# A minibinder against the DNA polymerase III beta subunit

Target, the DNA polymerase III beta subunit: MPESRKTTHDKGEVMKLKISKLLLEGALMFQARNDVRYYLNGICFMPDGRVAATDGHRAFIANKHDNKLTDNVIVSVSKSPLKRYSYAVLDTKTKMVTYHDELDVMVGAGICELIDGKFPDIDRVIPKQTSPAEQIGFNAKYLADVEKCAKLFNPKFESVRFELNGNTNAAVANLSSPTGEAAKIIVMPMRIG

Starting binder, 63 residues: MEELADNYIPYLVRYTEETKDGKTVEYEVYAFVPKKTPNAEEKLEELVKNVKEMLKEQVRRRQ

Co-folded model of the target and the binder:
Amino acid sequence: MPESRKTTHDKGEVMKLKISKLLLEGALMFQARNDVRYYLNGICFMPDGRVAATDGHRAFIANKHDNKLTDNVIVSVSKSPLKRYSYAVLDTKTKMVTYHDELDVMVGAGICELIDGKFPDIDRVIPKQTSPAEQIGFNAKYLADVEKCAKLFNPKFESVRFELNGNTNAAVANLSSPTGEAAKIIVMPMRIG
Amino acid sequence: MEELADNYIPYLVRYTEETKDGKTVEYEVYAFVPKKTPNAEEKLEELVKNVKEMLKEQVRRRQ
């Protein structure tokens, strides 16, 4: 049986999680803040290498992290004021996040905390098909956030292509970075009229 | 609406150490805690202490 003895199955034994600046800041843009659904107030590391965040209206789903996990791990991380770092390390035992530059020099530190809860099944929010729409409406703020995330992923950003499934189902913006990260931003449309 | 994650209490940890060959090395690490964190000052003090210990250990290993 290939399943039973993964070293990270017990969430209390997950010691350190490494995440690139791009994935961390992208996820923090779309996670919930102060939601009664406490498990949304963090970012989710998935065993398949994806990082996910959602506030119930939008979702950010990105590749990839390289941490070895047997289950989803949700971590609350304070937003960093740092402009110049390469990656962060989240130590769920010490509750400390450290930020490092490309030479592995620590340049910042903050707090993080493991969230004990079940993250939504994000694969259910990814549209399984596309279909055309003559018109589609969006919350303008959600489009502004897509623009910000697109510039985060590629500063030379000029356009965002949305995959549609009519005008009442979620739309998907796909992003890629020059360093190989890729993300889907899922946005629910608004009724027009 | 502003969320707690966008407001923090920063503290700049400066650490200076003399290496075995007599040279001075200076490190700067920004420690920060959200302002609305329960016991924010206490948590920041603990974070700063931990950062100093990490810097001390990191330098010791390089020597």

## The site

The site comprised target strand residues M96, T98, Y99 and V107 through I111, flanked by loops carrying S78 to L82, T94, V105 and M106. The binder's second strand paired with the target, Y30 and F32 making backbone hydrogen bonds to target V107 and A109. Alongside it, the binder's helix lay over target M96 and M106.

All structures were computed, as was every verdict on whether binding rose, fell or held steady. Each mutant was built from, and compared with, the working design, the best one so far.

## The helix face near M96

The first swap, L47E, replaced a helix leucine that rested on target M96, A109 and G110. It was expected to reduce affinity greatly. No reliable pose emerged, probably because a charged carboxylate is costly to bury against a nonpolar patch.

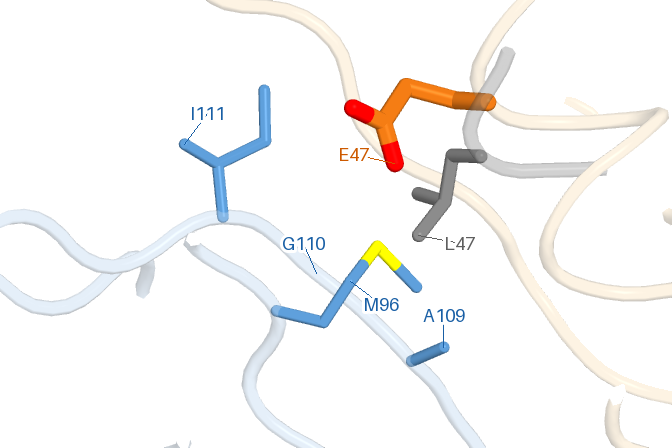
L47E beside target M96, A109, G110 and I111, with the old side chain gray, the new one orange and target residues blue. Throughout, dashed lines are the polar contacts of just the one model drawn; a bond that most other predictions lack is treated as absent in the text.

E3F+A31G altered a loop glutamate with no lasting target contact and a second-strand alanine that grazed target A109. This mutant ranked lower. Neither position changed its contacts, leaving the result unexplained, though glycine generally destabilizes strands.

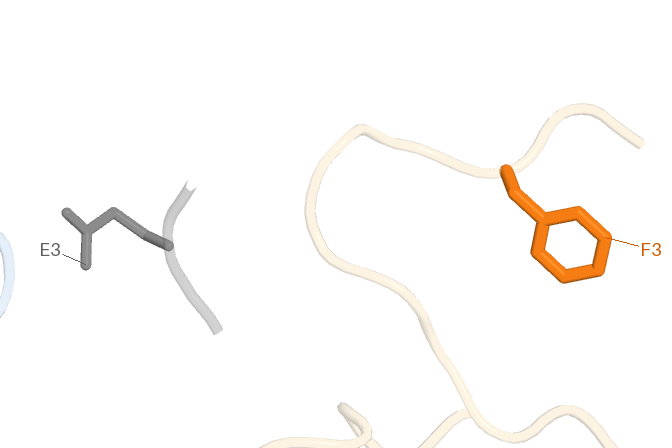
E3F, with the old binder overlaid on the new pose and no target residue near enough to draw.

N50K lengthened a helix residue lying against target M96. Predicted binding was essentially unchanged. The lysine kept that contact and added a hydrogen bond to the target's T94 backbone, which may have been worth little where water could compete.

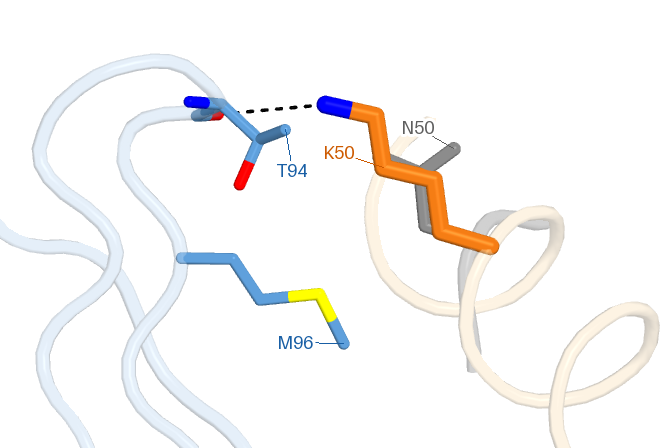
N50K with target T94 and M96.

One helical turn along, M54F replaced a methionine touching target M96, T98 and M106. The mutant ranked about level, so the methionine stayed. The ring retained M96 and M106 but missed T98, while binder V51 gained M106 and binder V29 lost V107. Either large hydrophobic side chain seemed acceptable.

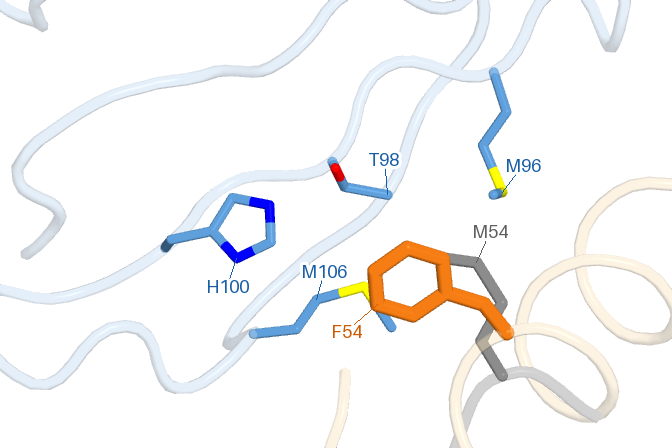
M54F with target M96, T98, H100 and M106.

V51L enlarged a helix valine that only brushed target M96, M106 and A109. It was predicted to bind more tightly and became the working design. Leucine settled against M96 and A109, suggesting that its extra reach filled space valine had left. Elsewhere, binder Y27 gained target V105, while binder V29, P34 and N50 lost V107, I111 and M96, respectively.

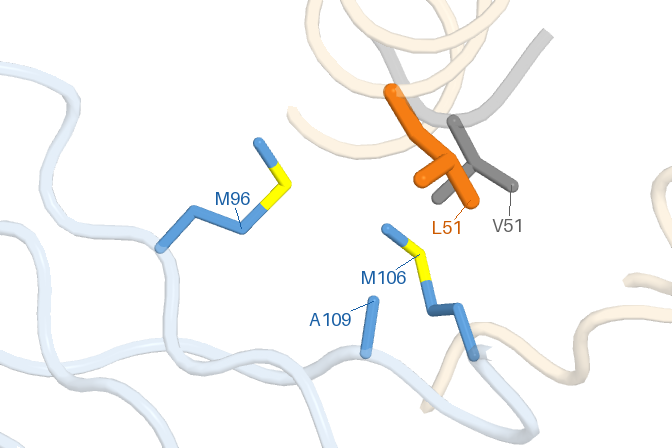
V51L with target M96, M106 and A109.

A31V+L51T changed both that leucine, seated on target M96 and A109, and the alanine skimming A109. The pair was computed to be unfavorable. V31 still hardly met A109, T51 made only glancing contacts, and the peripheral changes seen with V51L reversed. Threonine's short reach was a plausible cause, although V31 could also have contributed.

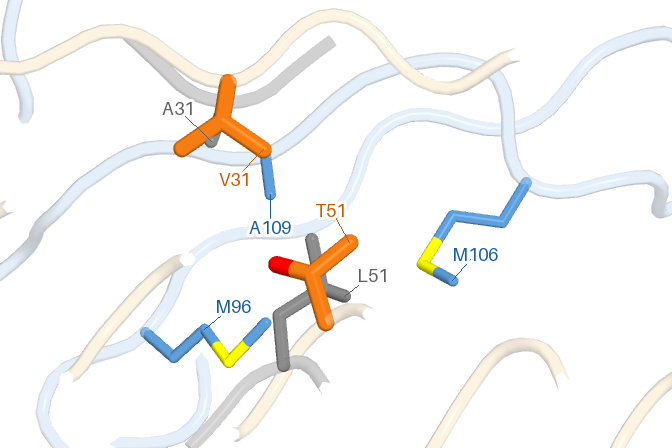
L51T and A31V with target M96, M106 and A109.

## Along the paired strand

Y27K+Y30Q replaced two tyrosines on the binder's second strand. Y27 leaned on target V105, while Y30 at this stage contributed only backbone hydrogen bonds to V107 and A109. Predicted binding was stronger, and both swaps joined V51L in the working design. K27 scarcely reached V105, whereas Q30 kept the hydrogen bonds and lay against target L82. That contact may have helped, but neither swap was tested alone.

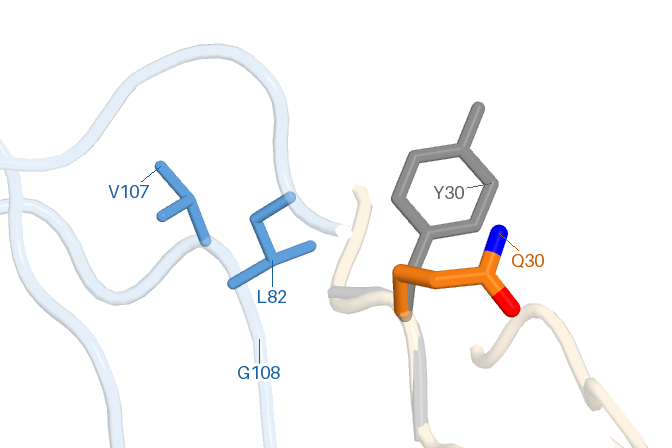
Y30Q with target L82, V107 and G108.

K27F put a ring in place of the lysine that just brushed target V105. It was expected to reduce affinity. F27 did press against V105, but binder Q30 lost L82. An aromatic contact at this end may have pulled the strand away from a better fit farther along.

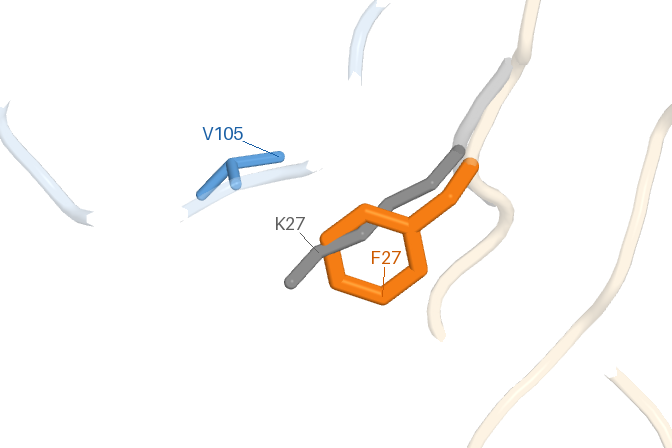
K27F with target V105.

A31Y+L55R changed the alanine near target A109 and a helix leucine resting on target M106. The mutant was predicted to bind far more weakly, and its placement was uncertain. Crowding by tyrosine, a charge beside the methionine, or both could have been responsible.

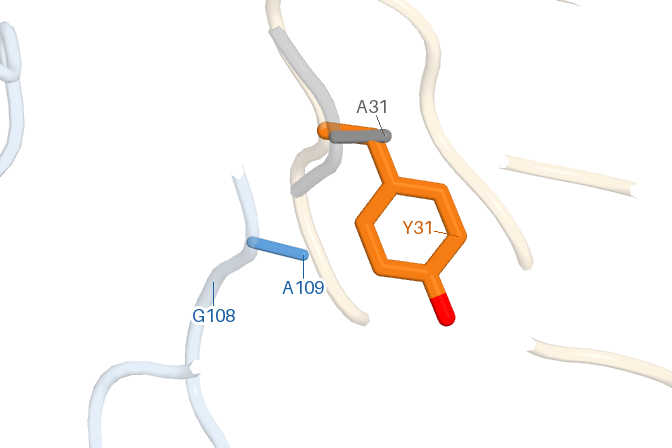
A31Y with target G108 and A109.

A31V was then tried alone, at the alanine that lightly touched target A109. It ranked far lower. Valine's own contact remained marginal, but neighboring F32 lost its packing on target S80, Y99 and A109, while binder K43 gained I111 and L51 gained M106. The branched side chain apparently shifted the fit, so a residue with little contact could still matter greatly.

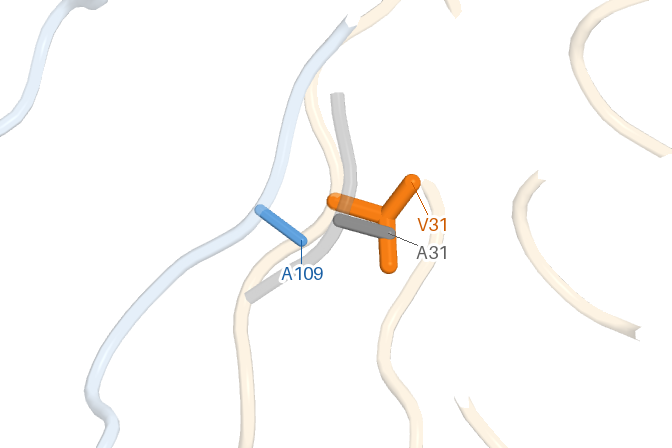
A31V with target A109.

V29A+A31Q shortened a strand valine lying on target M106 and G108 and lengthened the alanine beside A109. Predicted binding was much weaker. With no dependable pose, lost packing at 29 could not be separated from possible crowding at 31.

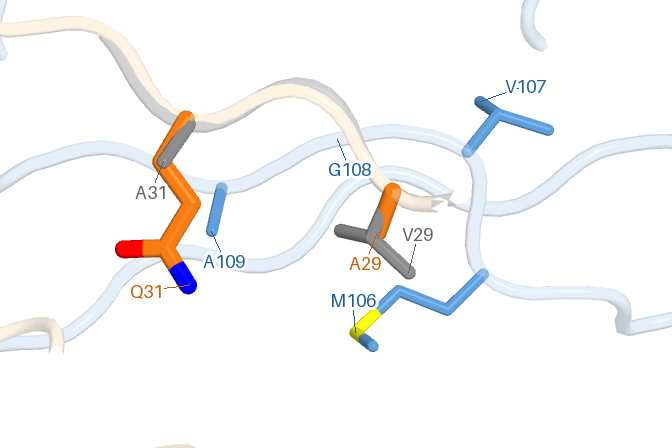
V29A and A31Q with target M106, V107, G108 and A109.

## Around A109 and G110

L47M+L51Q replaced both helix leucines covering target M96 and A109, with L47 also reaching G110. This combination was computed to be strongly unfavorable and yielded no trustworthy pose. Burying glutamine's polar amide was a likely cost, though methionine's share was unknown.

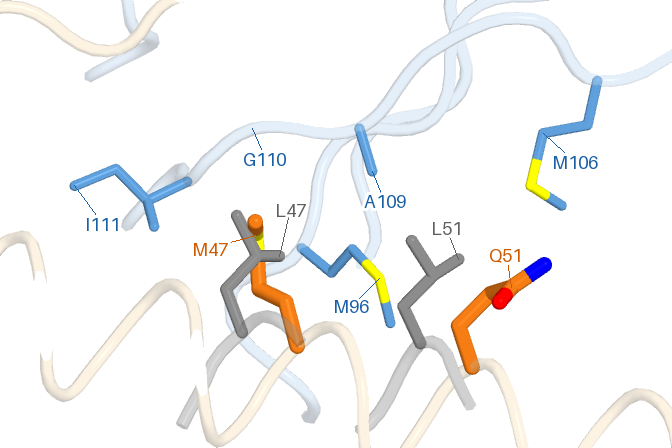
L47M and L51Q, overlaid on the earlier design's pose, with target M96, M106, A109, G110 and I111.

Y8F+L47N changed a first-strand tyrosine that touched target P81 and hydrogen-bonded to the K79 backbone, plus the leucine over M96, A109 and G110. Affinity was expected to fall sharply. F8 lay against K79, S80 and P81 without the hydrogen bond. N47 kept M96 and bonded to the G110 backbone, but no longer covered A109. Binder Q30 also lost L82, and L51 lost M96. The new polar bond apparently could not offset these losses.

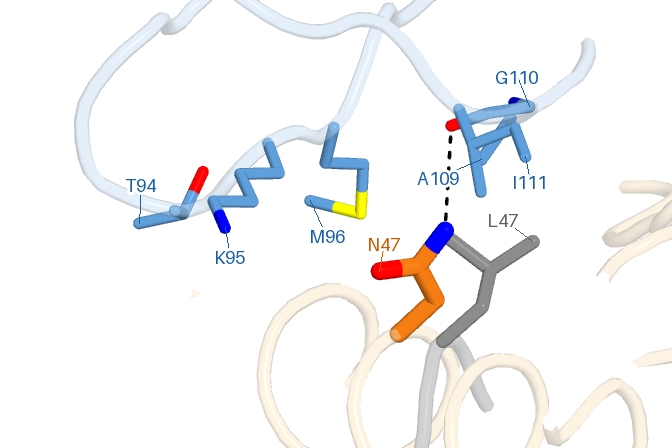
L47N with target T94, K95, M96, A109, G110 and I111.

F32Y added a hydroxyl to the strand phenylalanine nestled among target S80, P81, L82, Y99, A109 and G110. The mutant was predicted to bind more weakly. Tyrosine preserved the backbone hydrogen bond to A109 but packed against only P81 and L82, suggesting that the pocket could not readily accommodate the hydroxyl.

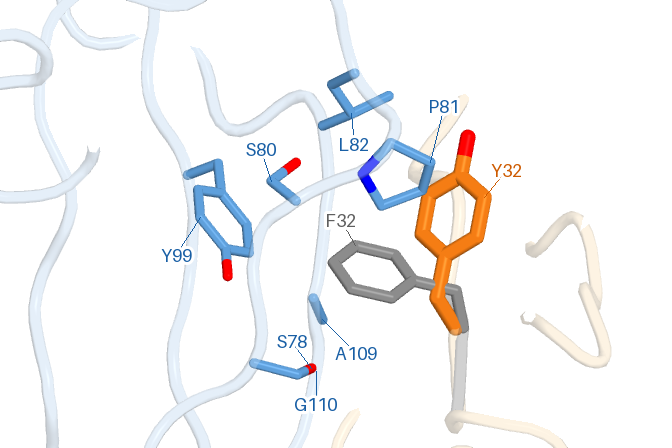
F32Y with target S78, S80, P81, L82, Y99, A109 and G110.

A31S+L55E introduced polar groups at the alanine bordering target A109 and the leucine on target M106. It ranked far lower, and no convincing pose was found. As in the mutant containing L55R, a charge had replaced a nonpolar contact, but both mutants also altered position 31, so the cause remained ambiguous.

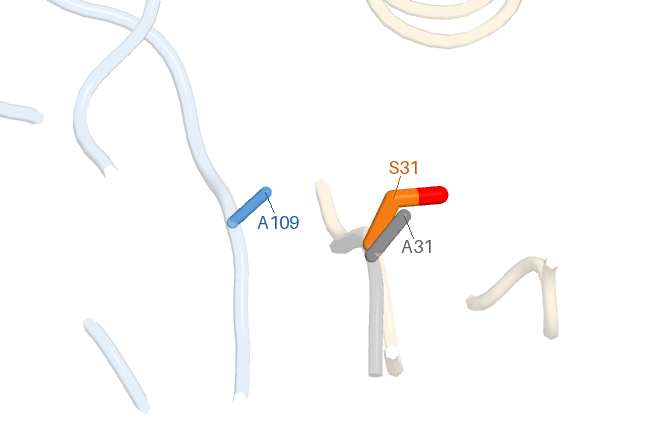
A31S with target A109.

E28W+L47M replaced a strand glutamate that skimmed target M106 and V107, and the leucine on M96, A109 and G110. Predicted binding was weaker. W28 remained peripheral, and M47 kept all of leucine's partners. Binder V29 and N50 even regained V107 and M96, and Q58 hydrogen-bonded to the target's M106 backbone. The contacts did not account for the decline.

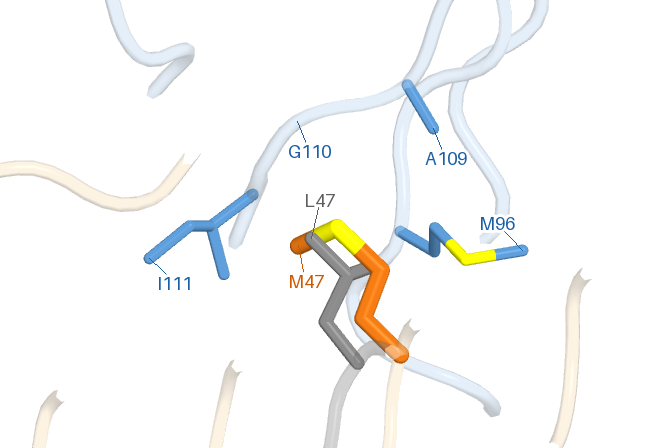
L47M with target M96, A109, G110 and I111.

## The flanks at S78 and M106

P34S+L55F changed the strand proline against target S78 and the helix leucine against target M106. The pair was computed to be unfavorable. Both new residues only grazed those partners, and binder M54 lost T98. Looser packing on either flank could have explained it.

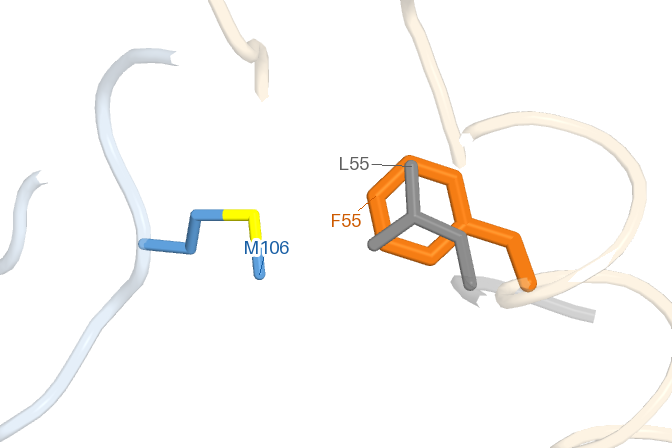
L55F with target M106.

Q58L replaced a helix glutamine at the fringe of target M106. Predicted affinity held steady, and the swap was not kept. Leucine found no persistent partner, so the added hydrophobic surface probably had nothing to cover.

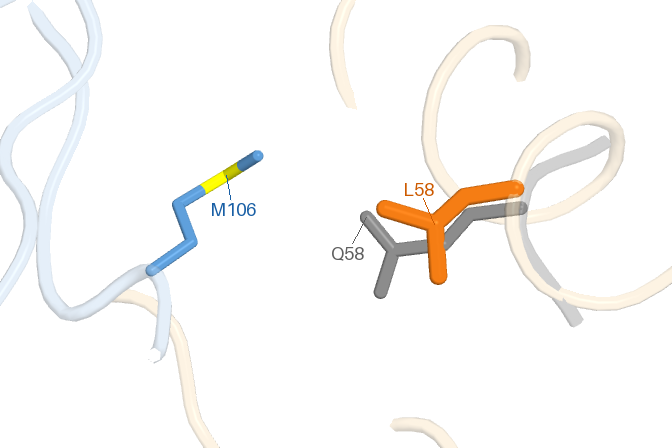
Q58L with target M106.

## What this surface wants

The best design overall carried Y27K+Y30Q+V51L. It ranked far higher than the start, and its interface was predicted with confidence.

Final binder: MEELADNYIPYLVRYTEETKDGKTVEKEVQAFVPKKTPNAEEKLEELVKNLKEMLKEQVRRRQ

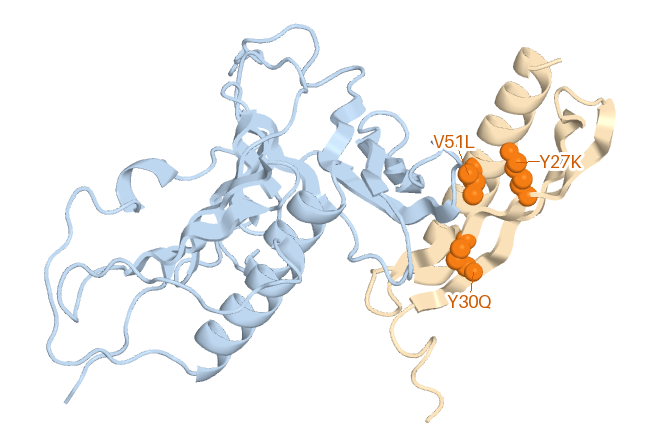
The whole final complex, with the target pale blue, the binder pale orange and side chains that differ from the start as orange spheres.

The predictions favored a binder strand paired with target V107 and A109 through the backbone of positions 30 and 32, with phenylalanine at 32 filling the pocket by P81, L82 and Y99. Beside it they favored a small alanine at 31, and K27 together with Q30. On the helix, they favored leucines at 47 and 51 over target M96 and A109, with methionine or phenylalanine at 54. Binder V29 and L55 on target M106, Y8 by P81 and P34 on S78 completed the interface, though these were only ever changed alongside other residues.

The clearest things to avoid, by these predictions, were glutamate at 47, valine at 31, tyrosine at 32 and phenylalanine at 27. Paired swaps also cautioned against polar side chains at 47, 51 and 55, and against other replacements for A31. An extra hydrogen bond from position 50 or a hydrophobic residue at 58 brought no computed gain.